# Reading a Two-Helix Binder on RsfS

## The surface to be covered

The target is the ribosomal silencing factor RsfS from an Acidobacteriota bacterium, a protein family that keeps the two ribosomal subunits from joining. The binder covers a surface built from three neighboring parts: a loop with an exposed aromatic residue, a set of strands carrying both greasy and acidic side chains, and a helix rich in aromatic residues.

Target sequence: MLDSDTLELVREILAAAHDKKAFDVTALDVSGLTSFTDAFVLCSTSSDRHLDAVATEIRKRLKSQRKPLHIEGSGGGQWVLIDFADVIVHVFTEERRAFYNLEGLWGDAPLIEDQTDGAGIQGAAVDIEGEL

Starting binder sequence: NEKLEKLKRQFKKNAQEQLKGKLKKLREAKESGDEEAYKRARQSVIELLIKLIKQGDEEYNKFMEELQ

The predicted pose of the binder on its target:
Amino acid sequence: MLDSDTLELVREILAAAHDKKAFDVTALDVSGLTSFTDAFVLCSTSSDRHLDAVATEIRKRLKSQRKPLHIEGSGGGQWVLIDFADVIVHVFTEERRAFYNLEGLWGDAPLIEDQTDGAGIQGAAVDIEGEL
Amino acid sequence: NEKLEKLKRQFKKNAQEQLKGKLKKLREAKESGDEEAYKRARQSVIELLIKLIKQGDEEYNKFMEELQ
């Protein structure tokens, strides 16, 4: 189960990613599936420059709260991993995210339902992914 | 493109096979209560994940260069 500090960290990461217009932003609760971490956050970006902006904003927003244990990336700017211990963030360019499909390795993980746009209040039924 | 789909399948299969063993050892280390064993096993998982992604990135780049 995700504790409140981990959920708060995920929310800050999601807010930073959305502020820089990352897309297909996905947060997965893996605490019941693996001992490696408690949550994954995966983001898509349109370019290496966009990727850098998203990764920089995540690090900047969390600077006073959390120092990462590890930051790693490809030299070409196609992927960045930020390891906060209880949350691991992956920022990819779109084609490389599709190629790696890392979320498929933990495909049964529950989504963390903090995908709702904060600009509006949804009704009693949460319509997070839009209408089906 | 059939060649790209084969690379994707190879990457996924290779990642699953290599990570499976290390994730099992990590779970065992956590269940043991040995904090140092847990830390070492976790570091091994993160290093392997990084290695796998970088290798896949190199293979993807090589494939794309061959299309040019």

Every structure and every outcome here is computed; nothing has been measured in a laboratory.

On the target, Phe36 marks the loop, Glu72, Trp79, Leu81 and Asp83 lie on the strands, and Arg96, Phe99, Tyr100 and Leu102 belong to the helix. The binder lays two helices across them. Its first helix sets Leu4, Leu7, Lys8 and Phe11 against target Phe99, and Leu26 against Ser35 and Phe36. Its second runs from Tyr38 and Arg42, near the target loop, past Ile50 and Ile53 at Trp79, to Asp57, Tyr60 and Asn61 at Arg96.

Each design below changes the best design so far. Its mutations are kept only if the prediction improves; otherwise the next design starts again from the same parent.

## Around Trp79 and Tyr100

What happens if two leucines enter the binder's second helix, as I50L/G56L? The pair is predicted to be deleterious. Ile50 rests on target Glu72 and Trp79, and Leu50 does the same. Gly56 sits close to target Phe99 and Tyr100 with little contact, while Leu56 presses on both. Meanwhile the binder's Phe11 loses its contacts with Phe99 and Tyr100. Perhaps the added bulk at 56 disturbs the first helix's grip, though the two mutations are not separated.

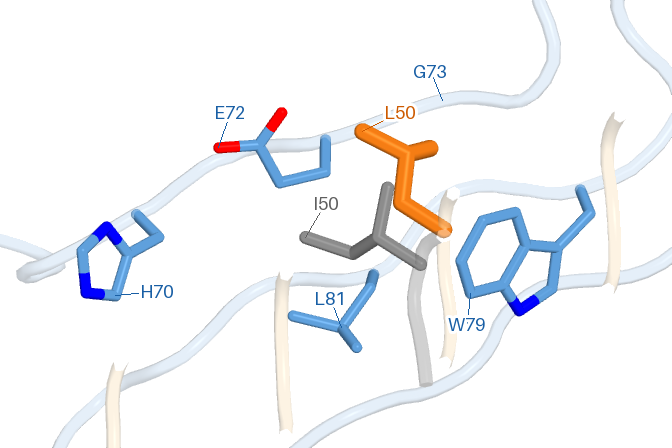
Close-up of I50L, with the old side chain gray, the new one orange and target residues His70, Glu72, Gly73, Trp79 and Leu81 blue. In every panel, a dashed line is a polar contact in that particular model; a bond that most other predictions lack is treated as absent in the text.

Can the binder take F11D/R42L/I50H, one change in its first helix and two in its second? This design is a far poorer predicted binder. In the parent, Phe11 packs against target Phe99, Tyr100 and Leu102. Arg42 pairs with Asp83 and hydrogen-bonds to the backbone of Phe36 and Ala85, and Ile50 covers Glu72 and Trp79. The model offers no reliable placement for the new side chains. A likely reason is that an acid suits an aromatic patch badly, while leucine cannot answer the charge of Asp83.

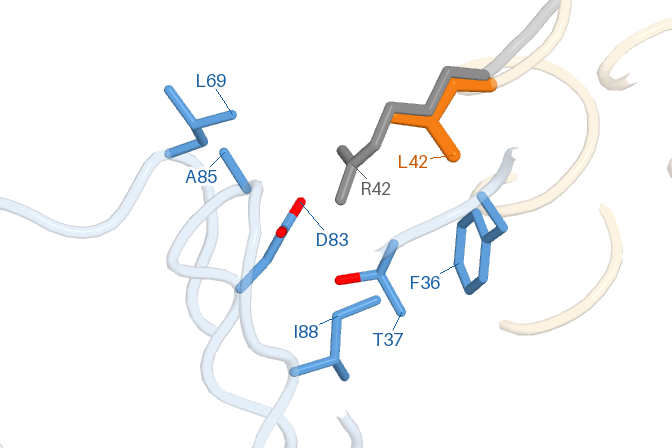
Close-up of R42L, with the variant laid onto the earlier design's pose, beside target residues Phe36, Thr37, Leu69, Asp83, Ala85 and Ile88.

How does the Phe99 end respond to K8H/D57P? Binding is predicted to be strongly impaired. Lys8, on the first helix, packs on target Phe99, but His8 finds no lasting partner. On the second helix, Asp57 forms a salt bridge with target Arg96 and a hydrogen bond to Tyr100; Pro57 only packs on Phe99 and Tyr100. The whole pose shifts, and the binder's Leu4, Leu7 and Phe11 all leave Phe99. Proline tends to disrupt helices, which may contribute.

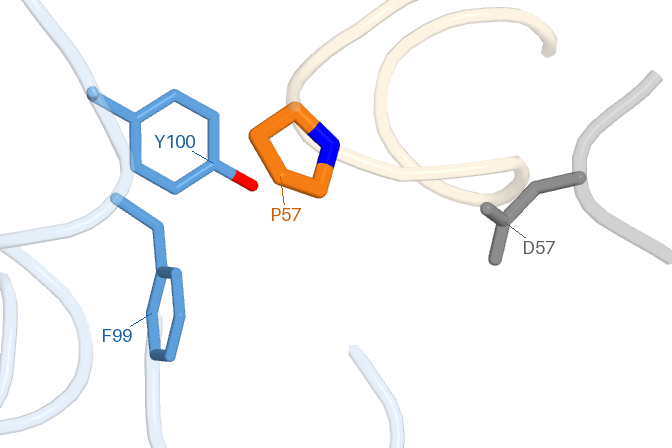
Close-up of D57P, with the old binder laid onto the new pose, beside target residues Phe99 and Tyr100.

Does it matter if one greasy residue shrinks and another changes shape, as in L26A/I53M? The pair is predicted to be neutral. Leu26 packs on target Ser35 and Phe36, whereas Ala26 hardly reaches Ser35. Ile53 packs on Trp79, Tyr100 and Leu102 while its backbone hydrogen-bonds to Tyr100; Met53 keeps all of this and adds Phe92. The binder's Leu23 also moves onto Phe36 as Leu49 leaves it. The gains and losses may simply balance.

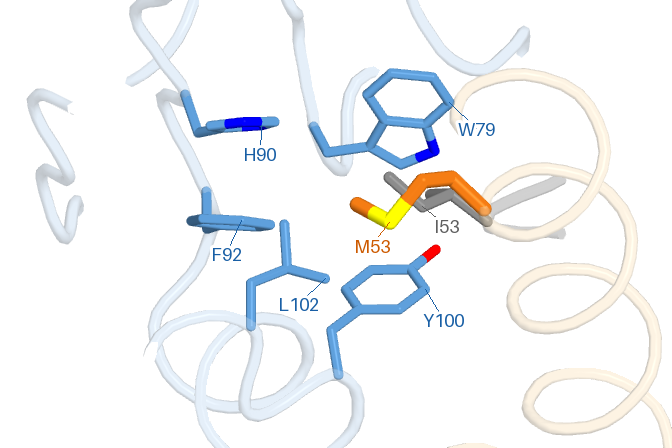
Close-up of I53M beside target residues Trp79, His90, Phe92, Tyr100 and Leu102.

## The loop at Phe36 and the strands beside it

What if the charge at position 42 is reversed, in L7Y/L26V/R42E? The design is expected to be a much weaker binder. Leu7 faces target Phe99, Leu26 faces Ser35 and Phe36, and Arg42 holds Asp83. The modelled pose is too uncertain to show what replaces those contacts. Glu42 would bring a negative charge toward the negative Asp83, a plausible source of trouble, but the other two mutations share the result.

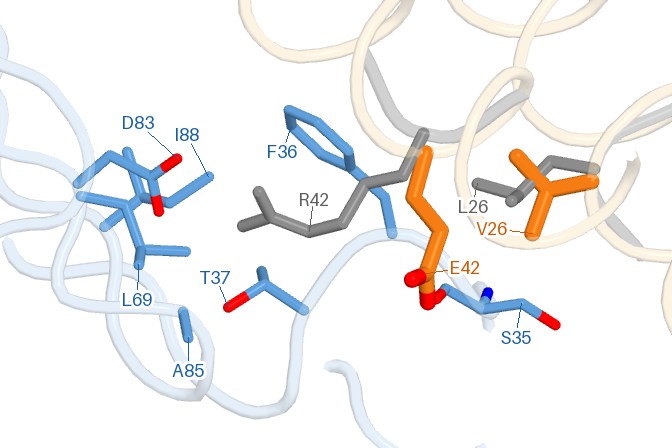
Close-up of R42E and L26V, with the variant laid onto the earlier design's pose, beside target residues Ser35, Phe36, Thr37, Leu69, Asp83, Ala85 and Ile88.

Two positions on the second helix change next: what does L49K/K54R do? It is predicted to be highly deleterious. Leu49 packs on target Phe36, and Lys49 still does. Lys54 packs on Glu72 and Trp79 and pairs with Glu72; Arg54 keeps the salt bridge and gains a hydrogen bond to the backbone of Gly73, but no longer packs on Trp79. The contacts alone do not account for so large a drop. One possibility is the cost of placing a charged lysine where a greasy leucine was.

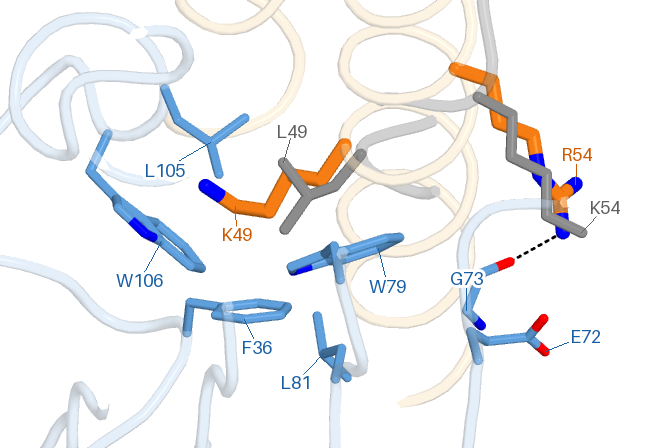
Close-up of K54R and L49K beside target residues Phe36, Glu72, Gly73, Trp79, Leu81, Leu105 and Trp106.

How much do L19Q/I53V/Y60E alter the fit? A great deal: this is a far poorer predicted binder. Leu19, on the first helix, only grazes target Leu105. Ile53 fills space against Trp79, Tyr100 and Leu102, and Tyr60 lies on Arg96 and Phe99. No trustworthy arrangement emerges for the replacements. Glu60 could in principle attract Arg96, but it gives up the aromatic ring that faces Phe99; which mutation does the harm remains open.

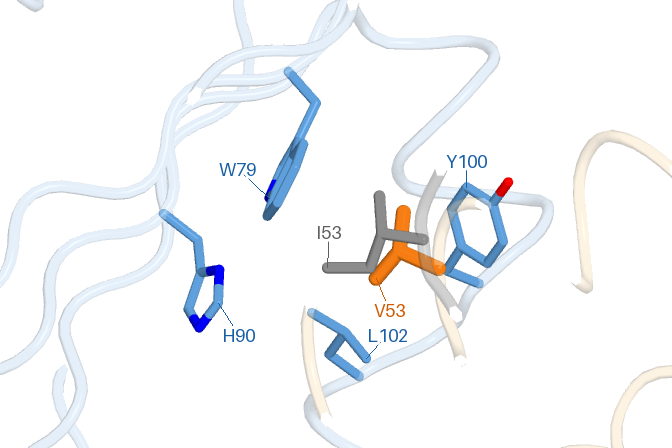
Close-up of I53V beside target residues Trp79, His90, Tyr100 and Leu102.

## The Trp106 side and the Arg96 end

Do larger aromatic side chains help, as in L23F/G56W? Together they are predicted to impair binding. Leu23 lies near target Thr34 and Phe36 with slight contact, and Phe23 packs on Phe36 and Trp106. Gly56 is similarly light on Phe99 and Tyr100, where Trp56 packs firmly and reaches Leu102. Yet the binder's Leu49 loses Phe36 and its Phe11 loses Tyr100. New bulk may be displacing older contacts rather than adding to them.

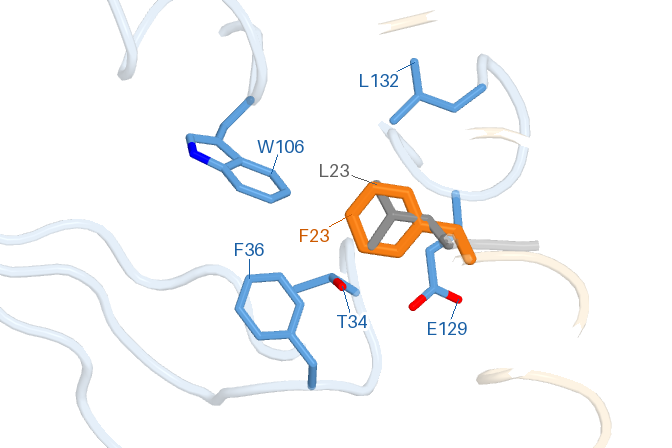
Close-up of L23F beside target residues Thr34, Phe36, Trp106, Glu129 and Leu132.

Can a greasy residue stand in for the acid at 57, in L7I/R27H/D57L? The design is a poorer predicted binder. Ile7 still packs on target Phe99, and His27, like Arg27, makes only light contact with Ser35. The larger change is at 57: Asp57's salt bridge with Arg96 disappears, and Leu57 instead packs on Trp79, Arg96 and Tyr100, with a backbone hydrogen bond to Tyr100. Leaving the positive Arg96 without its acidic partner is a reasonable explanation, not a proven one.

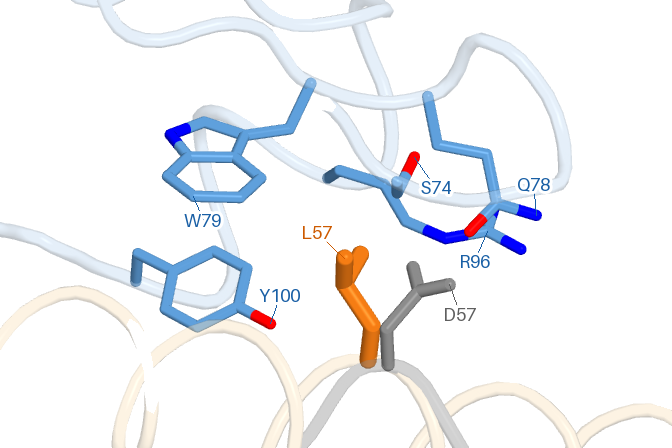
Close-up of D57L beside target residues Ser74, Gln78, Trp79, Arg96 and Tyr100.

## Phe36 and its neighbors

What does more polarity near Phe36 bring, in L7I/L26T/V45S? It is predicted to be deleterious. Ile7 keeps its place on target Phe99, and Thr26 still touches Ser35 and Phe36. Val45, on the second helix, packs on Phe36, but Ser45 has no stable contact. The binder's Leu49 also lets go of Phe36, though Leu23 arrives there. Small, polar serine probably covers an aromatic ring less well than valine.

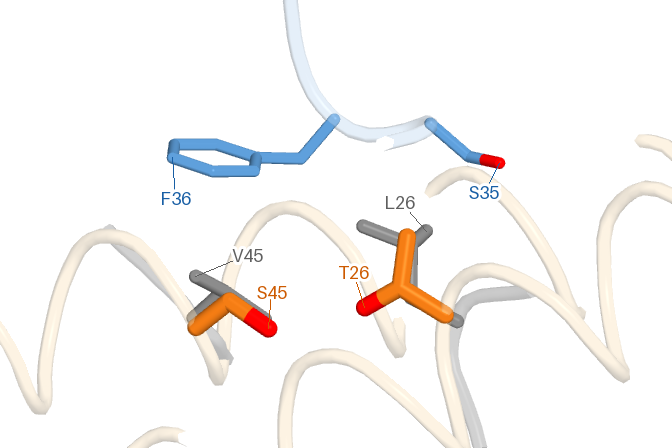
Close-up of L26T and V45S beside target residues Ser35 and Phe36.

How small can the side chain at 46 become, as tested by L7V/I46A? Binding is predicted to be much weaker. Val7 still packs on target Phe99. Ile46 spans Phe36 and Leu81, whereas Ala46 reaches only Phe36. The lost greasy cover over Leu81 is a likely part of the cost, although trimming Leu7 may add to it.

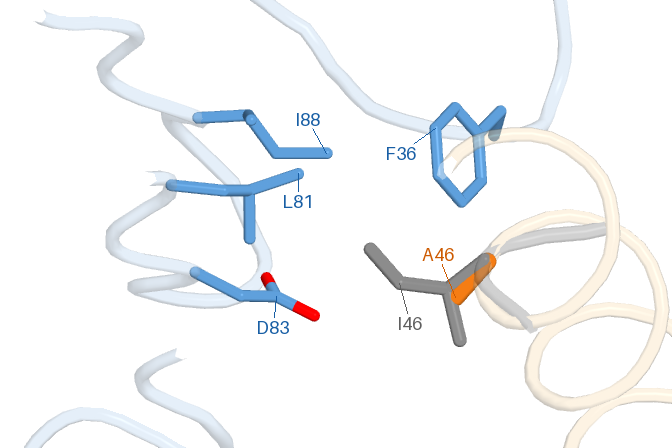
Close-up of I46A beside target residues Phe36, Leu81, Asp83 and Ile88.

What follows from R42S/I53M, which removes a charge and brings back a familiar methionine? This design is expected to be a far weaker binder. Met53 again packs on target Trp79, Phe92, Tyr100 and Leu102. Ser42 touches Phe36 but loses both the salt bridge with Asp83 and the backbone hydrogen bonds to Phe36 and Ala85. Since I53M is neutral alongside L26A, suspicion falls on R42S: serine carries no charge to offer Asp83.

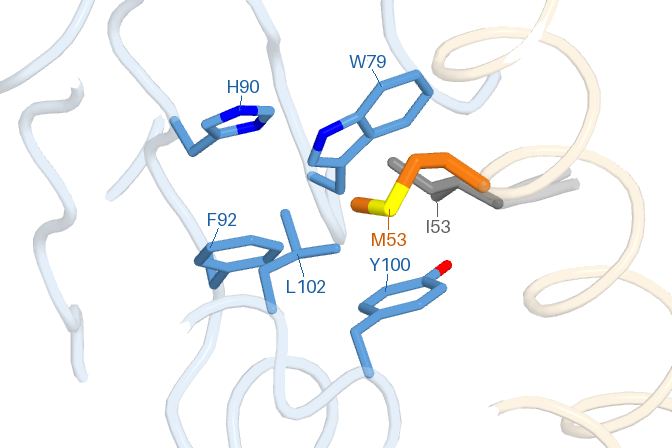
Close-up of I53M beside target residues Trp79, His90, Phe92, Tyr100 and Leu102.

Could a long but uncharged side chain serve at 42, in K8N/R27H/R42M? The prediction is again strongly deleterious. Lys8 normally lies on target Phe99, Arg27 brushes Ser35, and Arg42 anchors Asp83. The replacements cannot be placed with confidence, so their contacts stay unknown. Methionine has length and grease but no positive charge, which fits the result without isolating it.

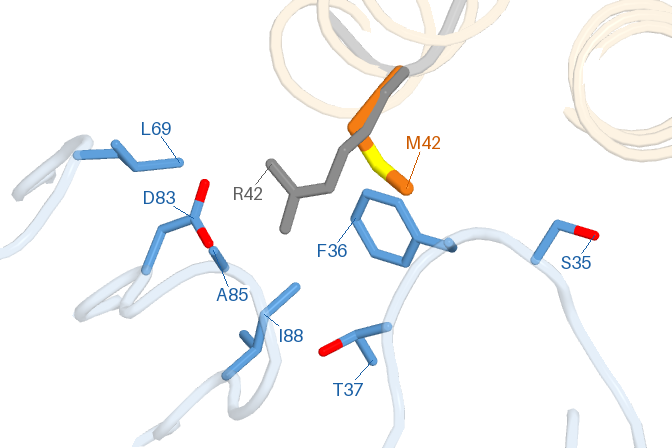
Close-up of R42M, with the variant laid onto the earlier design's pose, beside target residues Ser35, Phe36, Thr37, Leu69, Asp83, Ala85 and Ile88.

## From Phe99 across to Asp83

What do three changes along the first helix do, as F11Y/R27M/K30N? They are predicted to impair binding. Tyr11 keeps target Phe99 and Tyr100 but loses Leu102. Met27 touches Ser35 as lightly as Arg27 did, and Asn30 packs on Ser35 as Lys30 did. The visible loss is at Leu102, where tyrosine's polar hydroxyl may be less welcome than plain phenylalanine.

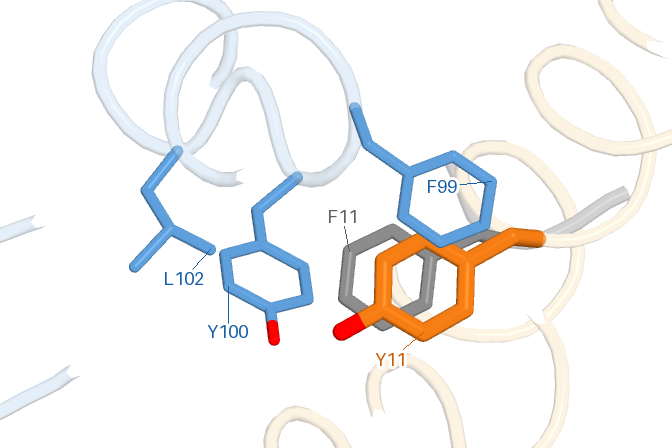
Close-up of F11Y beside target residues Phe99, Tyr100 and Leu102.

Does arginine at 54 fare differently with a new partner, in L19F/K54R? The pair is a poorer predicted binder. Phe19 packs on target Leu105, which Leu19 only skims. Arg54 holds Glu72 and bonds to the backbone of Gly73, but gives up Trp79. The binder's Leu49 swaps Phe36 for Leu102. The contacts show a trade and do not settle why it comes out unfavorably.

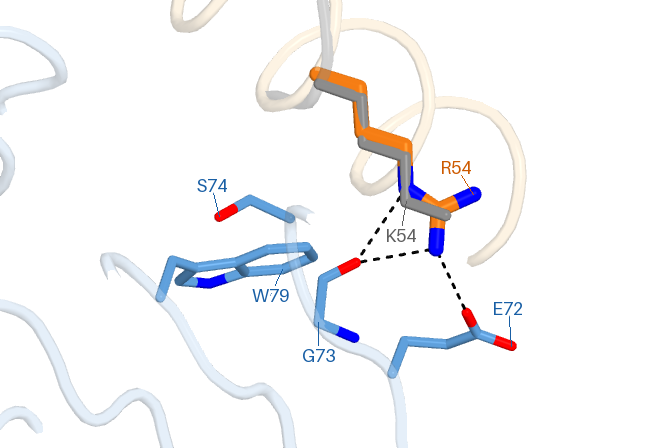
Close-up of K54R beside target residues Glu72, Gly73, Ser74 and Trp79.

What becomes of the loop contacts under K30A/Y38W/R42D? Binding is predicted to be severely impaired. Lys30 packs on target Ser35, Tyr38 hydrogen-bonds to the backbone of Ser35, and Arg42 pairs with Asp83. The replacements have no dependable modelled position. Asp42 would set acid against acid, and that repulsion is a fair suspect among three changes.

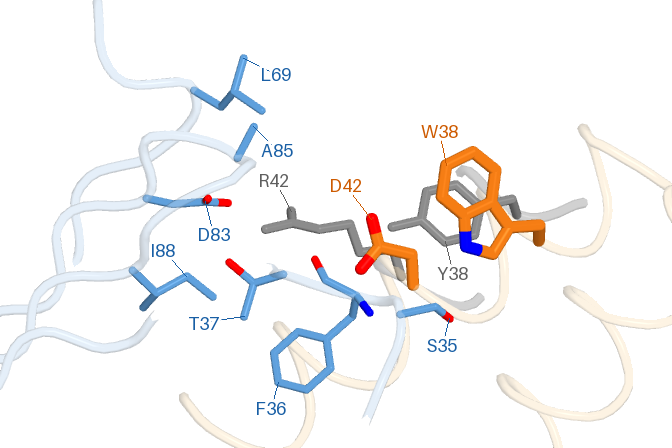
Close-up of R42D and Y38W beside target residues Ser35, Phe36, Thr37, Leu69, Asp83, Ala85 and Ile88.

And if position 42 is cut back to a stub, in R42A/I50T? This too is a much poorer predicted binder. Ala42 has only a faint touch on target Phe36, with the salt bridge to Asp83 and the backbone hydrogen bonds gone. Thr50 still packs on Glu72 and Trp79, but the binder's Lys54 loses Glu72. The missing charge at 42 again offers the simplest reading.

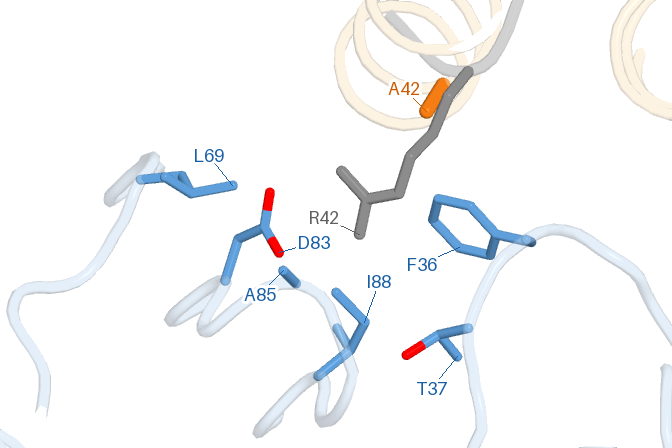
Close-up of R42A beside target residues Phe36, Thr37, Leu69, Asp83, Ala85 and Ile88.

## Thr34, Arg96 and back to Phe36

What do two glutamates do, one on each helix, in L23E/D57E? The pair is predicted to be beneficial, so both mutations are carried forward. Leu23 has little hold on target Thr34 and Phe36; Glu23 packs on Thr34 and hydrogen-bonds to it. Glu57 keeps the salt bridge with Arg96, adds a hydrogen bond to Ser74, and its backbone hydrogen-bonds to Tyr100. Some packing is lost, including Phe11 on Phe99 and Leu49 on Phe36. Polar, acidic side chains plausibly suit Thr34 and Arg96, but the two gains are not separated.

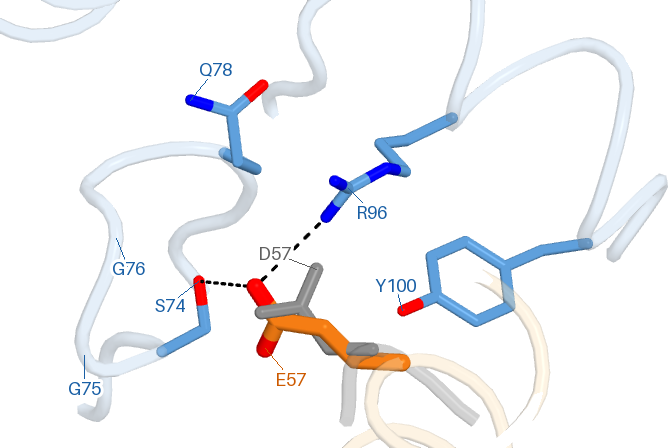
Close-up of D57E beside target residues Ser74, Gly75, Gly76, Gln78, Arg96 and Tyr100.

With those glutamates in place, what does L26A/I46V/M64L do? It is predicted to improve binding further, and becomes the best design so far. Ala26 only skims target Ser35 and Phe36, Val46 packs on Phe36 as Ile46 did, and Leu64 comes just within reach of Arg96, where Met64 had no stable contact. Elsewhere, the binder's Glu23 leaves its packing on Thr34 for Phe36 and hydrogen-bonds to Trp106, while Tyr38 now packs on Ser35. Smaller side chains at 26 and 46 may let the neighbors settle closer, but the contacts do not say which mutation matters most.

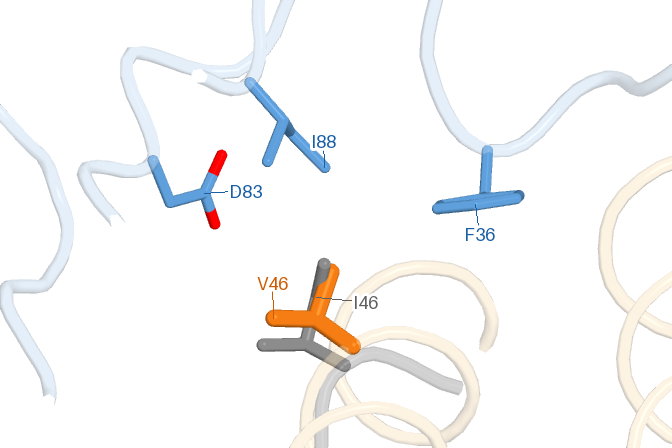
Close-up of I46V beside target residues Phe36, Asp83 and Ile88.

## What this target wants from a binder

The overall best is this last design, L23E/D57E/L26A/I46V/M64L relative to the start, and it is a far better predicted binder than the starting one.

Final binder sequence: NEKLEKLKRQFKKNAQEQLKGKEKKAREAKESGDEEAYKRARQSVVELLIKLIKQGEEEYNKFLEELQ

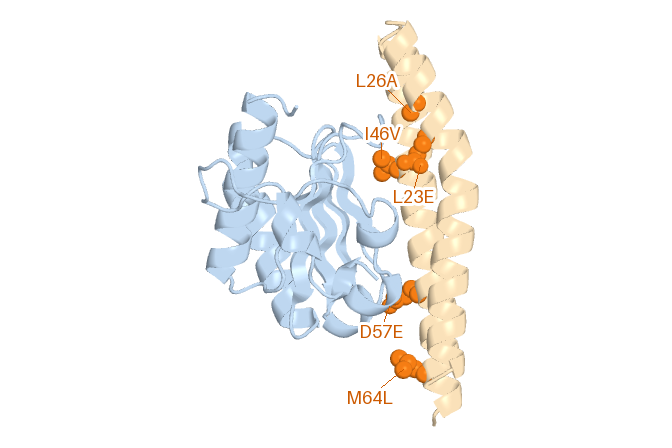
The whole final complex, with the target pale blue, the binder pale orange and the side chains that differ from the start shown as orange spheres.

The predictions favor arginine at binder position 42, where it meets target Asp83 and the backbone of Phe36 and Ala85. Every design that replaces it, whether with a greasy, small, polar or acidic residue, falls far behind, though always with other mutations present. Position 57 favors an acid facing Arg96: aspartate serves, glutamate appears in the improved designs, and leucine and proline appear only in poorer ones.

Around Phe36, greasy cover at 45 and 46 is favored. Valine at 46 is acceptable, while alanine there and serine at 45 occur in weaker designs. Position 26 tolerates alanine, and 23 seems to suit glutamate better than phenylalanine. At Trp79 and Tyr100, keep isoleucine at 50; at 53, isoleucine or methionine will do. Lysine at 54 looks safer than arginine, and phenylalanine at 11 safer than tyrosine or aspartate, with the doubt that comes from mixed mutations.

What to avoid, then, is acid near Asp83, loss of the acid near Arg96, and extra bulk at Gly56, which gains contacts in both designs that try it without a predicted benefit.